Notebook: a nanobody against a dioxygenase beta subunit

The target is the beta subunit of an aromatic-ring-hydroxylating dioxygenase from Psychrobacter; the chain used here may be one domain of it. The binder is a nanobody of 122 residues, numbered sequentially along the chain. Every structure and every outcome below is computed, not measured: no mutation here has been tested at the bench, so each effect is a model's prediction.

Target sequence: MSNDIYVSVSAFIDYENDLLDAKQYDQWLPLWQADGVYVVPIDTSDDDYVSRLNYAYDDADMRRMRVARLMSGESVSVESNGGTIRLTSRLRVNETENNIIEARCALLINESRLGVLKQYVANIDYKLVPNGDSFVIKQKVVKLINAEDYLRTISYIL

Starting binder, the first incumbent: QVQLQESGGGLVQAGGSLRLSCAVSGSTSDIYRMGWYRQAPGKQREFVASIISGGKTYYRDSVKGRFTISRDNAKNTVYLQMNSLKPEDTAVYYCNAAVWDGIGFFIAGFYWGQGTQVTVSS

Predicted starting complex, target first:
Amino acid sequence: MSNDIYVSVSAFIDYENDLLDAKQYDQWLPLWQADGVYVVPIDTSDDDYVSRLNYAYDDADMRRMRVARLMSGESVSVESNGGTIRLTSRLRVNETENNIIEARCALLINESRLGVLKQYVANIDYKLVPNGDSFVIKQKVVKLINAEDYLRTISYIL
Amino acid sequence: QVQLQESGGGLVQAGGSLRLSCAVSGSTSDIYRMGWYRQAPGKQREFVASIISGGKTYYRDSVKGRFTISRDNAKNTVYLQMNSLKPEDTAVYYCNAAVWDGIGFFIAGFYWGQGTQVTVSS
Repeated sequence: MSNDIYVSVSAFIDYENDLLDAKQYDQWLPLWQADGVYVVPIDTSDDDYVSRLNYAYDDADMRRMRVARLMSGESVSVESNGGTIRLTSRLRVNETENNIIEARCALLINESRLGVLKQYVANIDYKLVPNGDSFVIKQKVVKLINAEDYLRTISYIL
Repeated sequence: QVQLQESGGGLVQAGGSLRLSCAVSGSTSDIYRMGWYRQAPGKQREFVASIISGGKTYYRDSVKGRFTISRDNAKNTVYLQMNSLKPEDTAVYYCNAAVWDGIGFFIAGFYWGQGTQVTVSS
């Protein structure tokens, strides 16, 4: 792994986190390759996500619908007095055949609401494709440590 | 809130066809995705096909080209047309609805029908 690719991927993930923490979802959508897939799996024991139940398995149309719902003013996350801070760590980057870059990292999301901090923790797997000086997302898989217990309280994009 | 009732199962010889129906009632406006799952004895429930509210469909690889999921919104019914059936398709088939939480961010719940038996004899 070259140092340049690690730095570039790190900057891209930081940028995605900036957009999500700022609730700039309309700027989040263009980060995706047209056939990219956003996955929040229920079962994290294998990578065959299309064959499993998922909390999210979004193609481009479904990502647009998710953003539209969040931006309609009906979402608690849009109108809440709290915010989120996303921390990512332990980035590992692997270049593969066919111009795909695999990246994995840990994610900690801290949400502040009414003076109470809530934490959501996940491992994230990315498949990125170079696009000019940056990347587009071919796949993002958010593996929540205990997805079954927490998902109903999350009103933002992971 | 959402009730699902499957019908159309039965016994059929290999190579035959069946059409499963899933009648949907209750609070249907928040349905994100409808799908079919199946469970053979002693195995975990597995994905077969799904259709999202915009009409796009997804299939398990082993049924792609043989099964077709469709939706009739006027009748609130989802169908699974199963052609070229094989003995390994033998299972109880369940209809599933994935429902937004009313806020529209994540799936708030999964609702299941009672299932309909499909038996494919060799």

The target site combines three kinds of surface. Strand residues V40, Y55 and A56, with loop residues I42, L53, I154 and L158, offer mostly nonpolar surface. Helix residues M62, R66, R69 and L70 add a greasy patch beside positive charge, and R152 adds more charge. D58 and D59 supply negative charge. In the starting model, the nanobody's CDR3 covers much of this site: W100 lies against M62, R66 and R69, F106 reaches V40, A56, I154 and L158, and F110 meets I42, L53 and Y55. From CDR1, Y32 hydrogen-bonds to D58 and touches M62. From CDR2, K56 forms a salt bridge with D59. Each step below changes the incumbent of that moment.

Step 1. With Y32R applied, binding to the target is presumably maintained. Position 32 is in CDR1, where the incumbent's tyrosine hydrogen-bonds to target D58 and packs against M62. The arginine keeps the M62 contact but loses the hydrogen bond, and its positive charge comes close to the target's R69, which is also positive. Binder I52 gains a contact with D59, which may offset part of the loss. The incumbent stays as it is, with Y32.

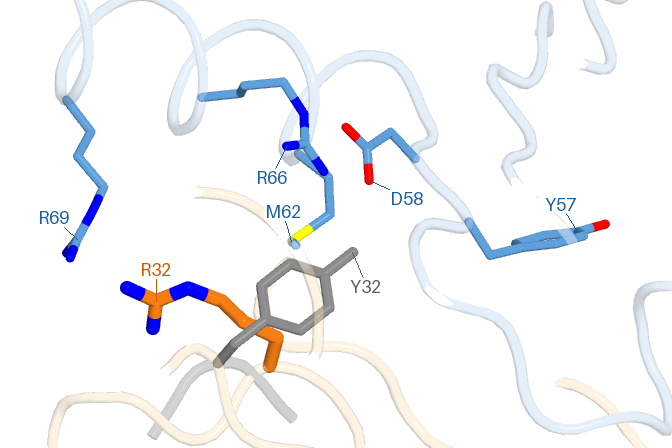
Close-up of Y32R, with the old side chain in gray, the new one in orange and target residues Y57, D58, M62, R66 and R69 in blue. The close-ups each come from a single predicted structure, whose polar contacts are dashed; only those that persist from model to model count as bonds in the text.

Step 2. If W100Q is applied to the binder, predicted binding will stay flat. Position 100 is in CDR3, and its tryptophan lies against target residues M62, R66 and R69. Glutamine gives up that broad aromatic contact and hydrogen-bonds to R69 instead. Nearby, binder I103 gains a backbone-to-backbone hydrogen bond with R152 and a contact with S155, while the backbone of G104 bonds to R66. A polar side chain is a reasonable partner for arginine, so the exchange plausibly comes out even. The incumbent keeps W100.

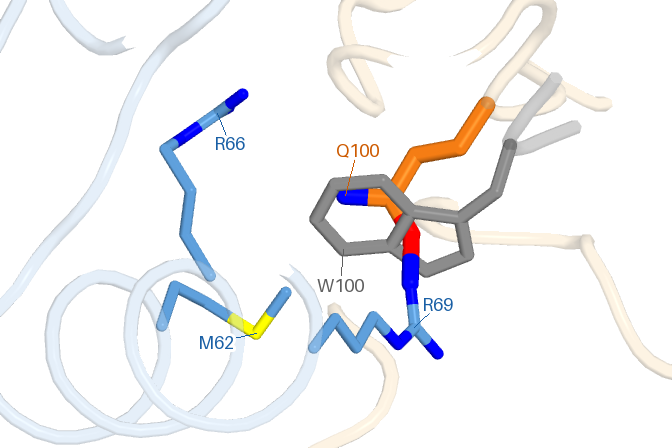
Close-up of W100Q, showing the old and new side chains with target residues M62, R66 and R69.

Step 3. QC pass | mut R33F | predicted affinity flag: DOWN. R33 is in CDR1 and makes only light contact with target residues N54 and Y57. The phenylalanine that replaces it is not placed with confidence by the model, so no reliable new contact can be described. The likely cost is that a charged side chain gives way to a large nonpolar one with no settled partner on the target. The mutation is dropped and R33 remains.

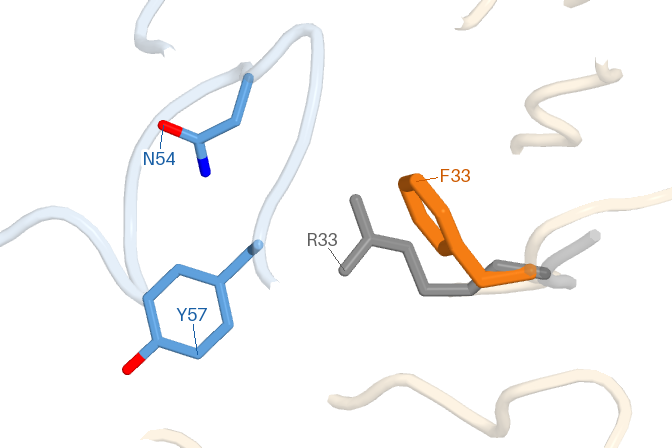
Close-up of R33F, showing the old and new side chains with target residues N54 and Y57.

Step 4. So here's the deal with the G102I variant: it is predicted to bind the target about the same. G102 is in CDR3 and has no lasting contact with the target, and neither does the isoleucine that replaces it. The added nonpolar bulk finds no partner, which fits the lack of gain. Elsewhere, the backbone hydrogen bond from binder F105 to R66 disappears, as does the contact between F106 and A56. Those losses would suggest a penalty, and the contacts do not explain why none appears. The incumbent keeps G102.

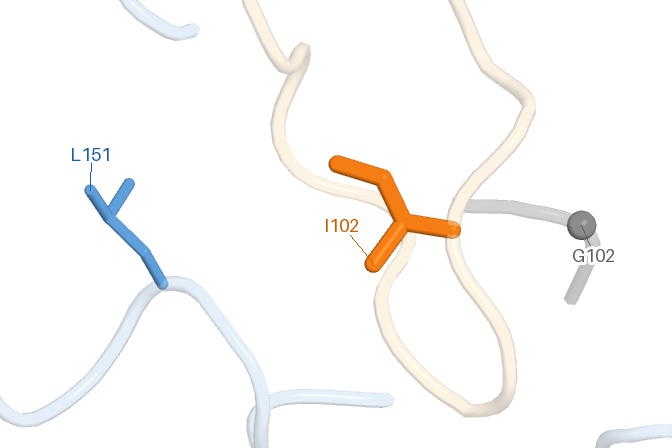
Close-up of G102I, showing the old and new side chains with target residue L151.

Step 5. Basically, I103Q pushes predicted binding nowhere. In the incumbent, I103 of CDR3 only grazes target residues S75 and V76. Glutamine settles against S75 more firmly. A polar side chain beside a serine is a sensible pairing, but this is one small contact at the margin of the site, which may be why the prediction hardly moves. I103 stays.

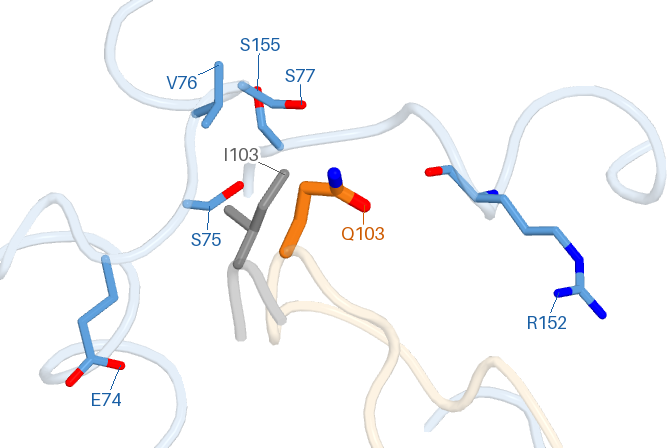
Close-up of I103Q, showing the old and new side chains with target residues E74, S75, V76, S77, R152 and S155.

Step 6. With I107V applied, binding to the target is presumably enhanced. Position 107, in CDR3, sits beside target Y55, and the incumbent's isoleucine packs against that residue. Valine keeps the packing and adds a backbone-to-backbone hydrogen bond with Y55, while binder S53 in CDR2 picks up a contact with M62. Valine is slightly smaller and equally nonpolar, so the likely benefit is a closer fit of the loop along Y55. The mutation is carried forward, and the incumbent now has V107.

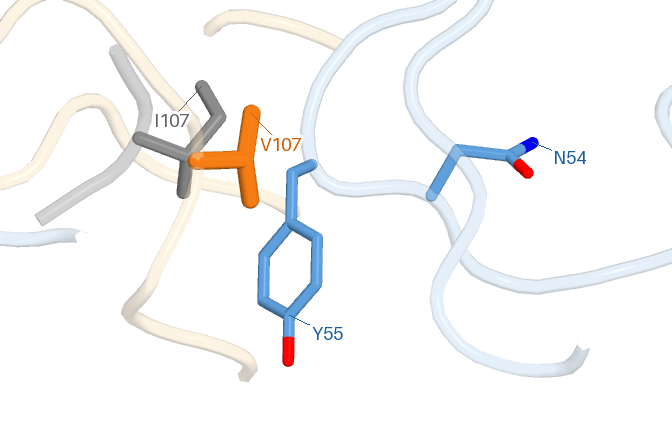
Close-up of I107V, showing the old and new side chains with target residues N54 and Y55.

Step 7. If F110M is applied to the binder, predicted binding will go down sharply. F110, near the end of CDR3, packs against target residues I42 and L53, and methionine still touches both. Other contacts shift: binder Y32 loses its hydrogen bonds to D58 and F106 loses Y55, while D30 gains a salt bridge with R69, F47 reaches V50 and A108 reaches R152. Losing the aromatic ring is the probable cause, though the contacts at position 110 do not show why the drop is so large. F110 stays.

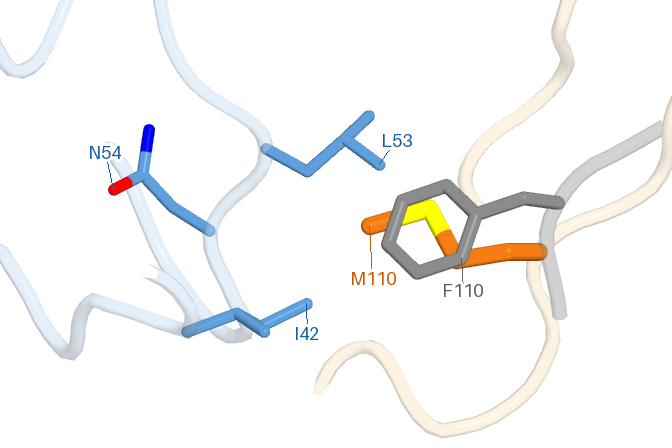
Close-up of F110M, showing the old and new side chains with target residues I42, L53 and N54.

Step 8. QC pass | mut Y32K | predicted affinity flag: DOWN, by a wide margin. In this incumbent, Y32 touches A56, Y57 and M62 on the target and hydrogen-bonds to D58 and to the backbones of Y57 and D58. Lysine retains only M62. Binder S53 also loses M62 and W100 loses R66, although the G102 backbone gains a hydrogen bond to R69. Lost hydrogen bonds may contribute, but Y32R also lost one in step 1 and held level, so they cannot be the whole explanation. Y32 stays.

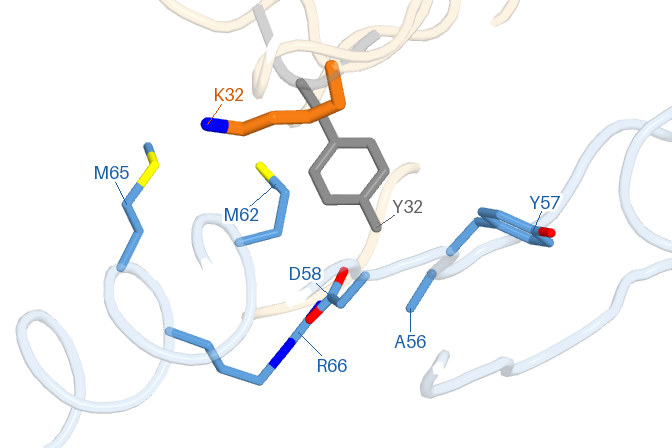
Close-up of Y32K, showing the old and new side chains with target residues A56, Y57, D58, M62, M65 and R66.

Step 9. So here's the deal with the V107N variant: it is predicted to bind the target far worse. V107 packs against target Y55 and shares a backbone-to-backbone hydrogen bond with it. Asparagine is close to valine in size but polar, and the model cannot place it with confidence, so neither contact can be relied on. The plausible reading is that this spot beside Y55 wants a nonpolar side chain. V107 remains in the incumbent.

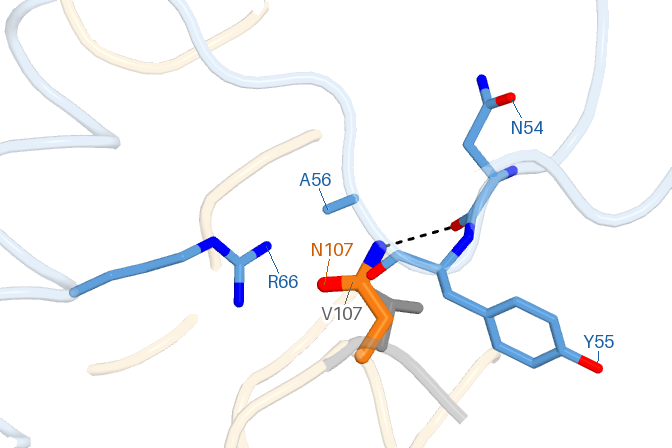
Close-up of V107N, showing the old and new side chains with target residues N54, Y55, A56 and R66.

Step 10. Basically, V107L pushes predicted binding downward. Leucine is nonpolar, like valine, and still packs against target Y55, but the backbone-to-backbone hydrogen bond with Y55 is gone. Binder S53 loses M62 as well, while G104 gains a backbone-to-backbone bond with R152. Greasiness alone therefore does not seem to be enough here; the extra size of leucine probably disturbs the close approach that valine allows. V107 stays.

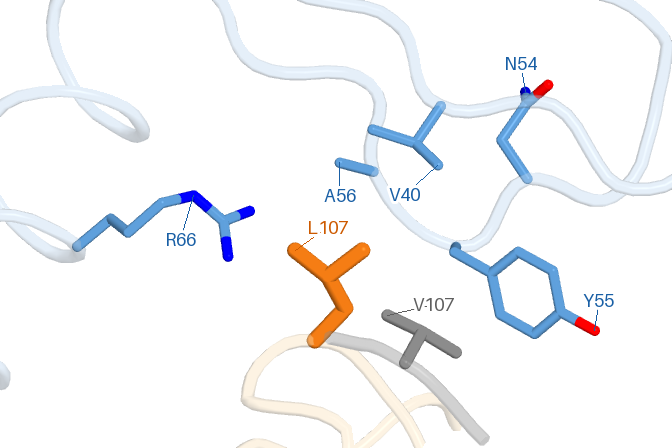
Close-up of V107L, showing the old and new side chains with target residues V40, N54, Y55, A56 and R66.

Step 11. With F105G applied, binding to the target is presumably enhanced. F105 is in CDR3, where its side chain packs against target residues R69, L70 and S155 and its backbone hydrogen-bonds to R66. Glycine has no side chain to pack, but it keeps the backbone bond. Around it, W100 gains M65, I103 gains S155 and the G102 backbone bonds to R69, while Y32 loses its bond to the backbone of D58 and F106 loses R66. Removing the bulky ring may let the neighbors settle closer. The mutation is carried forward, so the incumbent now has G105 and V107.

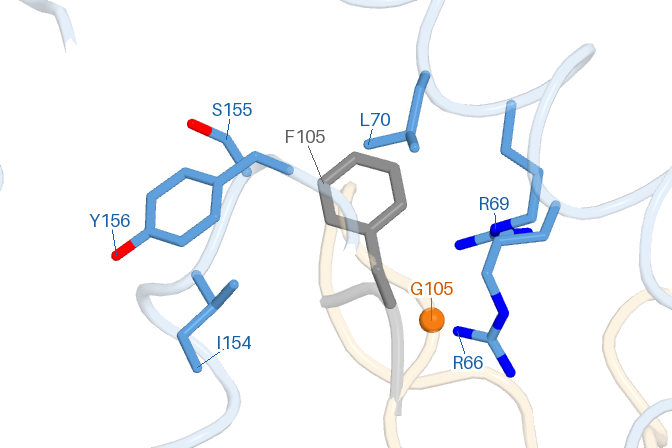
Close-up of F105G, showing the old and new side chains with target residues R66, R69, L70, I154, S155 and Y156.

Step 12. If Y32F is applied to the binder, predicted binding will stay flat. Y32 hydrogen-bonds to target D58 and to the backbone of Y57, and it packs against M62. Phenylalanine keeps the ring and the M62 contact but lacks the hydroxyl, so both bonds go. Y58 also loses V50 and Y57, and W100 loses R66. In the framework, Q44 and the backbone of R45 gain hydrogen bonds to R52, which may balance the account. The incumbent keeps Y32.

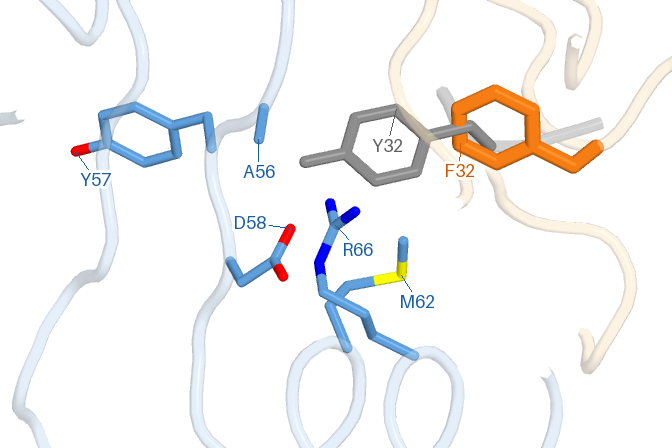
Close-up of Y32F, showing the old and new side chains with target residues A56, Y57, D58, M62 and R66.

Step 13. QC pass | mut V107M | predicted affinity flag: DOWN. Valine's packing against target Y55 and its backbone-to-backbone bond there both disappear, and methionine makes no lasting contact with the target. The I103 backbone gains a hydrogen bond to R69, evidently not enough to compensate. Methionine is nonpolar but longer than valine, so size again looks like the likely problem. V107 stays.

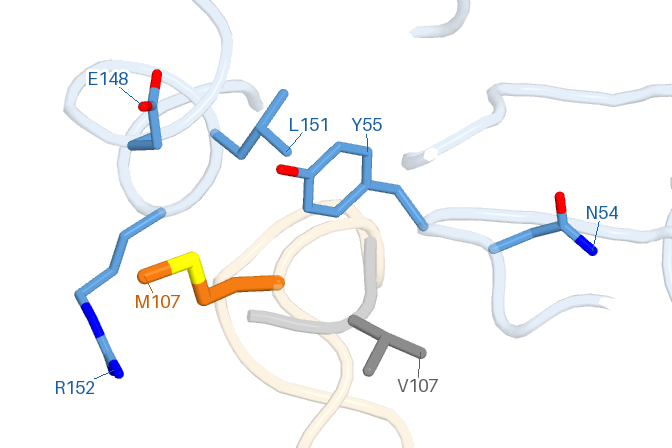
Close-up of V107M, showing the old and new side chains with target residues N54, Y55, E148, L151 and R152.

Step 14. So here's the deal with the W100Q variant, now made alongside G105 and V107: it is predicted to bind the target far better. W100 packs against target residues M62, M65, R66 and R69; glutamine keeps only R69. Meanwhile I103 gains G73 and F106 regains R66. A smaller, polar side chain plausibly suits the arginines, but the same mutation was level in step 2, so its benefit seems to depend on the changes made since. The contacts do not show which one matters. The mutation is carried forward, and the incumbent now has Q100, G105 and V107.

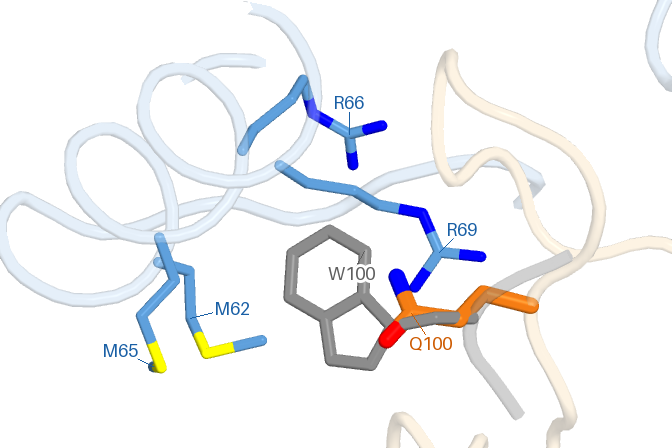
Close-up of W100Q in the later background, showing the old and new side chains with target residues M62, M65, R66 and R69.

Step 15. Basically, D101K pushes predicted binding nowhere. D101, in CDR3, forms a salt bridge with target R152. Lysine reverses the charge, which rules out that salt bridge, and it only brushes R69 and R152. Placing positive charge near two arginines would normally look unfavorable, and the contacts do not explain why the prediction holds level. D101 stays.

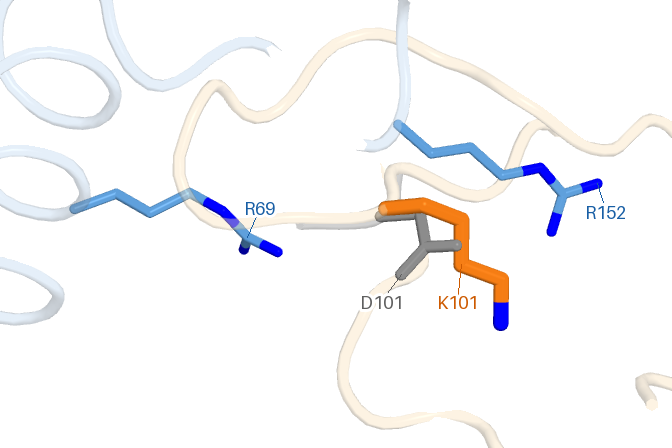
Close-up of D101K, showing the old and new side chains with target residues R69 and R152.

The last incumbent is the best design overall, predicted to bind far better than the starting nanobody. It differs from the start by W100Q, F105G and I107V.

Final binder: QVQLQESGGGLVQAGGSLRLSCAVSGSTSDIYRMGWYRQAPGKQREFVASIISGGKTYYRDSVKGRFTISRDNAKNTVYLQMNSLKPEDTAVYYCNAAVQDGIGGFVAGFYWGQGTQVTVSS

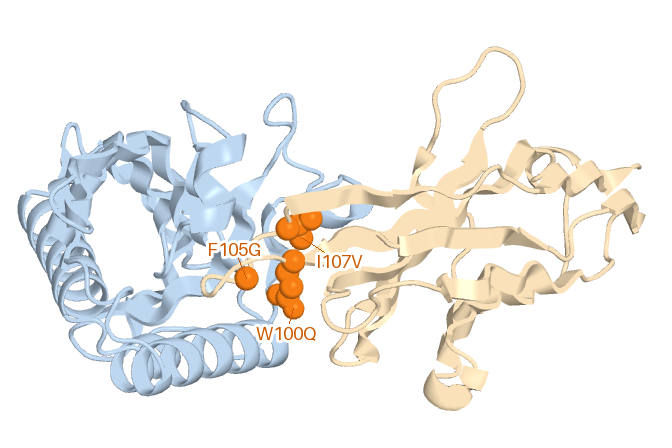
The whole final complex, with the target in pale blue, the binder in pale orange and the side chains that differ from the start as orange spheres.

What this target wants, as far as the predictions go, is a CDR3 that lies close to the surface. Position 107 gives the clearest lesson: beside Y55 the predictions favor valine, with isoleucine, leucine and methionine all ranking lower and polar asparagine falling far behind. A compact, nonpolar side chain is the one to keep. Position 110, facing I42 and L53, favors an aromatic ring over methionine, the only alternative tried. F106 spans V40, Y55, A56, I154 and L158 in the final model and looks like a central nonpolar anchor, but it is never varied.

Near R66 and R69, less bulk is favored. Glycine at 105 improves on phenylalanine while keeping the backbone hydrogen bond to R66. Glutamine at 100 helps greatly once G105 and V107 are present, but not in the original background, so it is best judged in combination with them.

Position 32 is harder to read. Phenylalanine and arginine hold level and lysine falls far behind, in differing backgrounds; tyrosine remains a sensible choice, with its contacts to D58, Y57 and M62, but its hydrogen bonds do not appear essential. Positions 101, 102 and 103 tolerate the single changes tried, even though D101 forms a salt bridge with R152 in the final model. The things to avoid are a polar or longer side chain at 107, methionine at 110, lysine at 32 and phenylalanine at 33.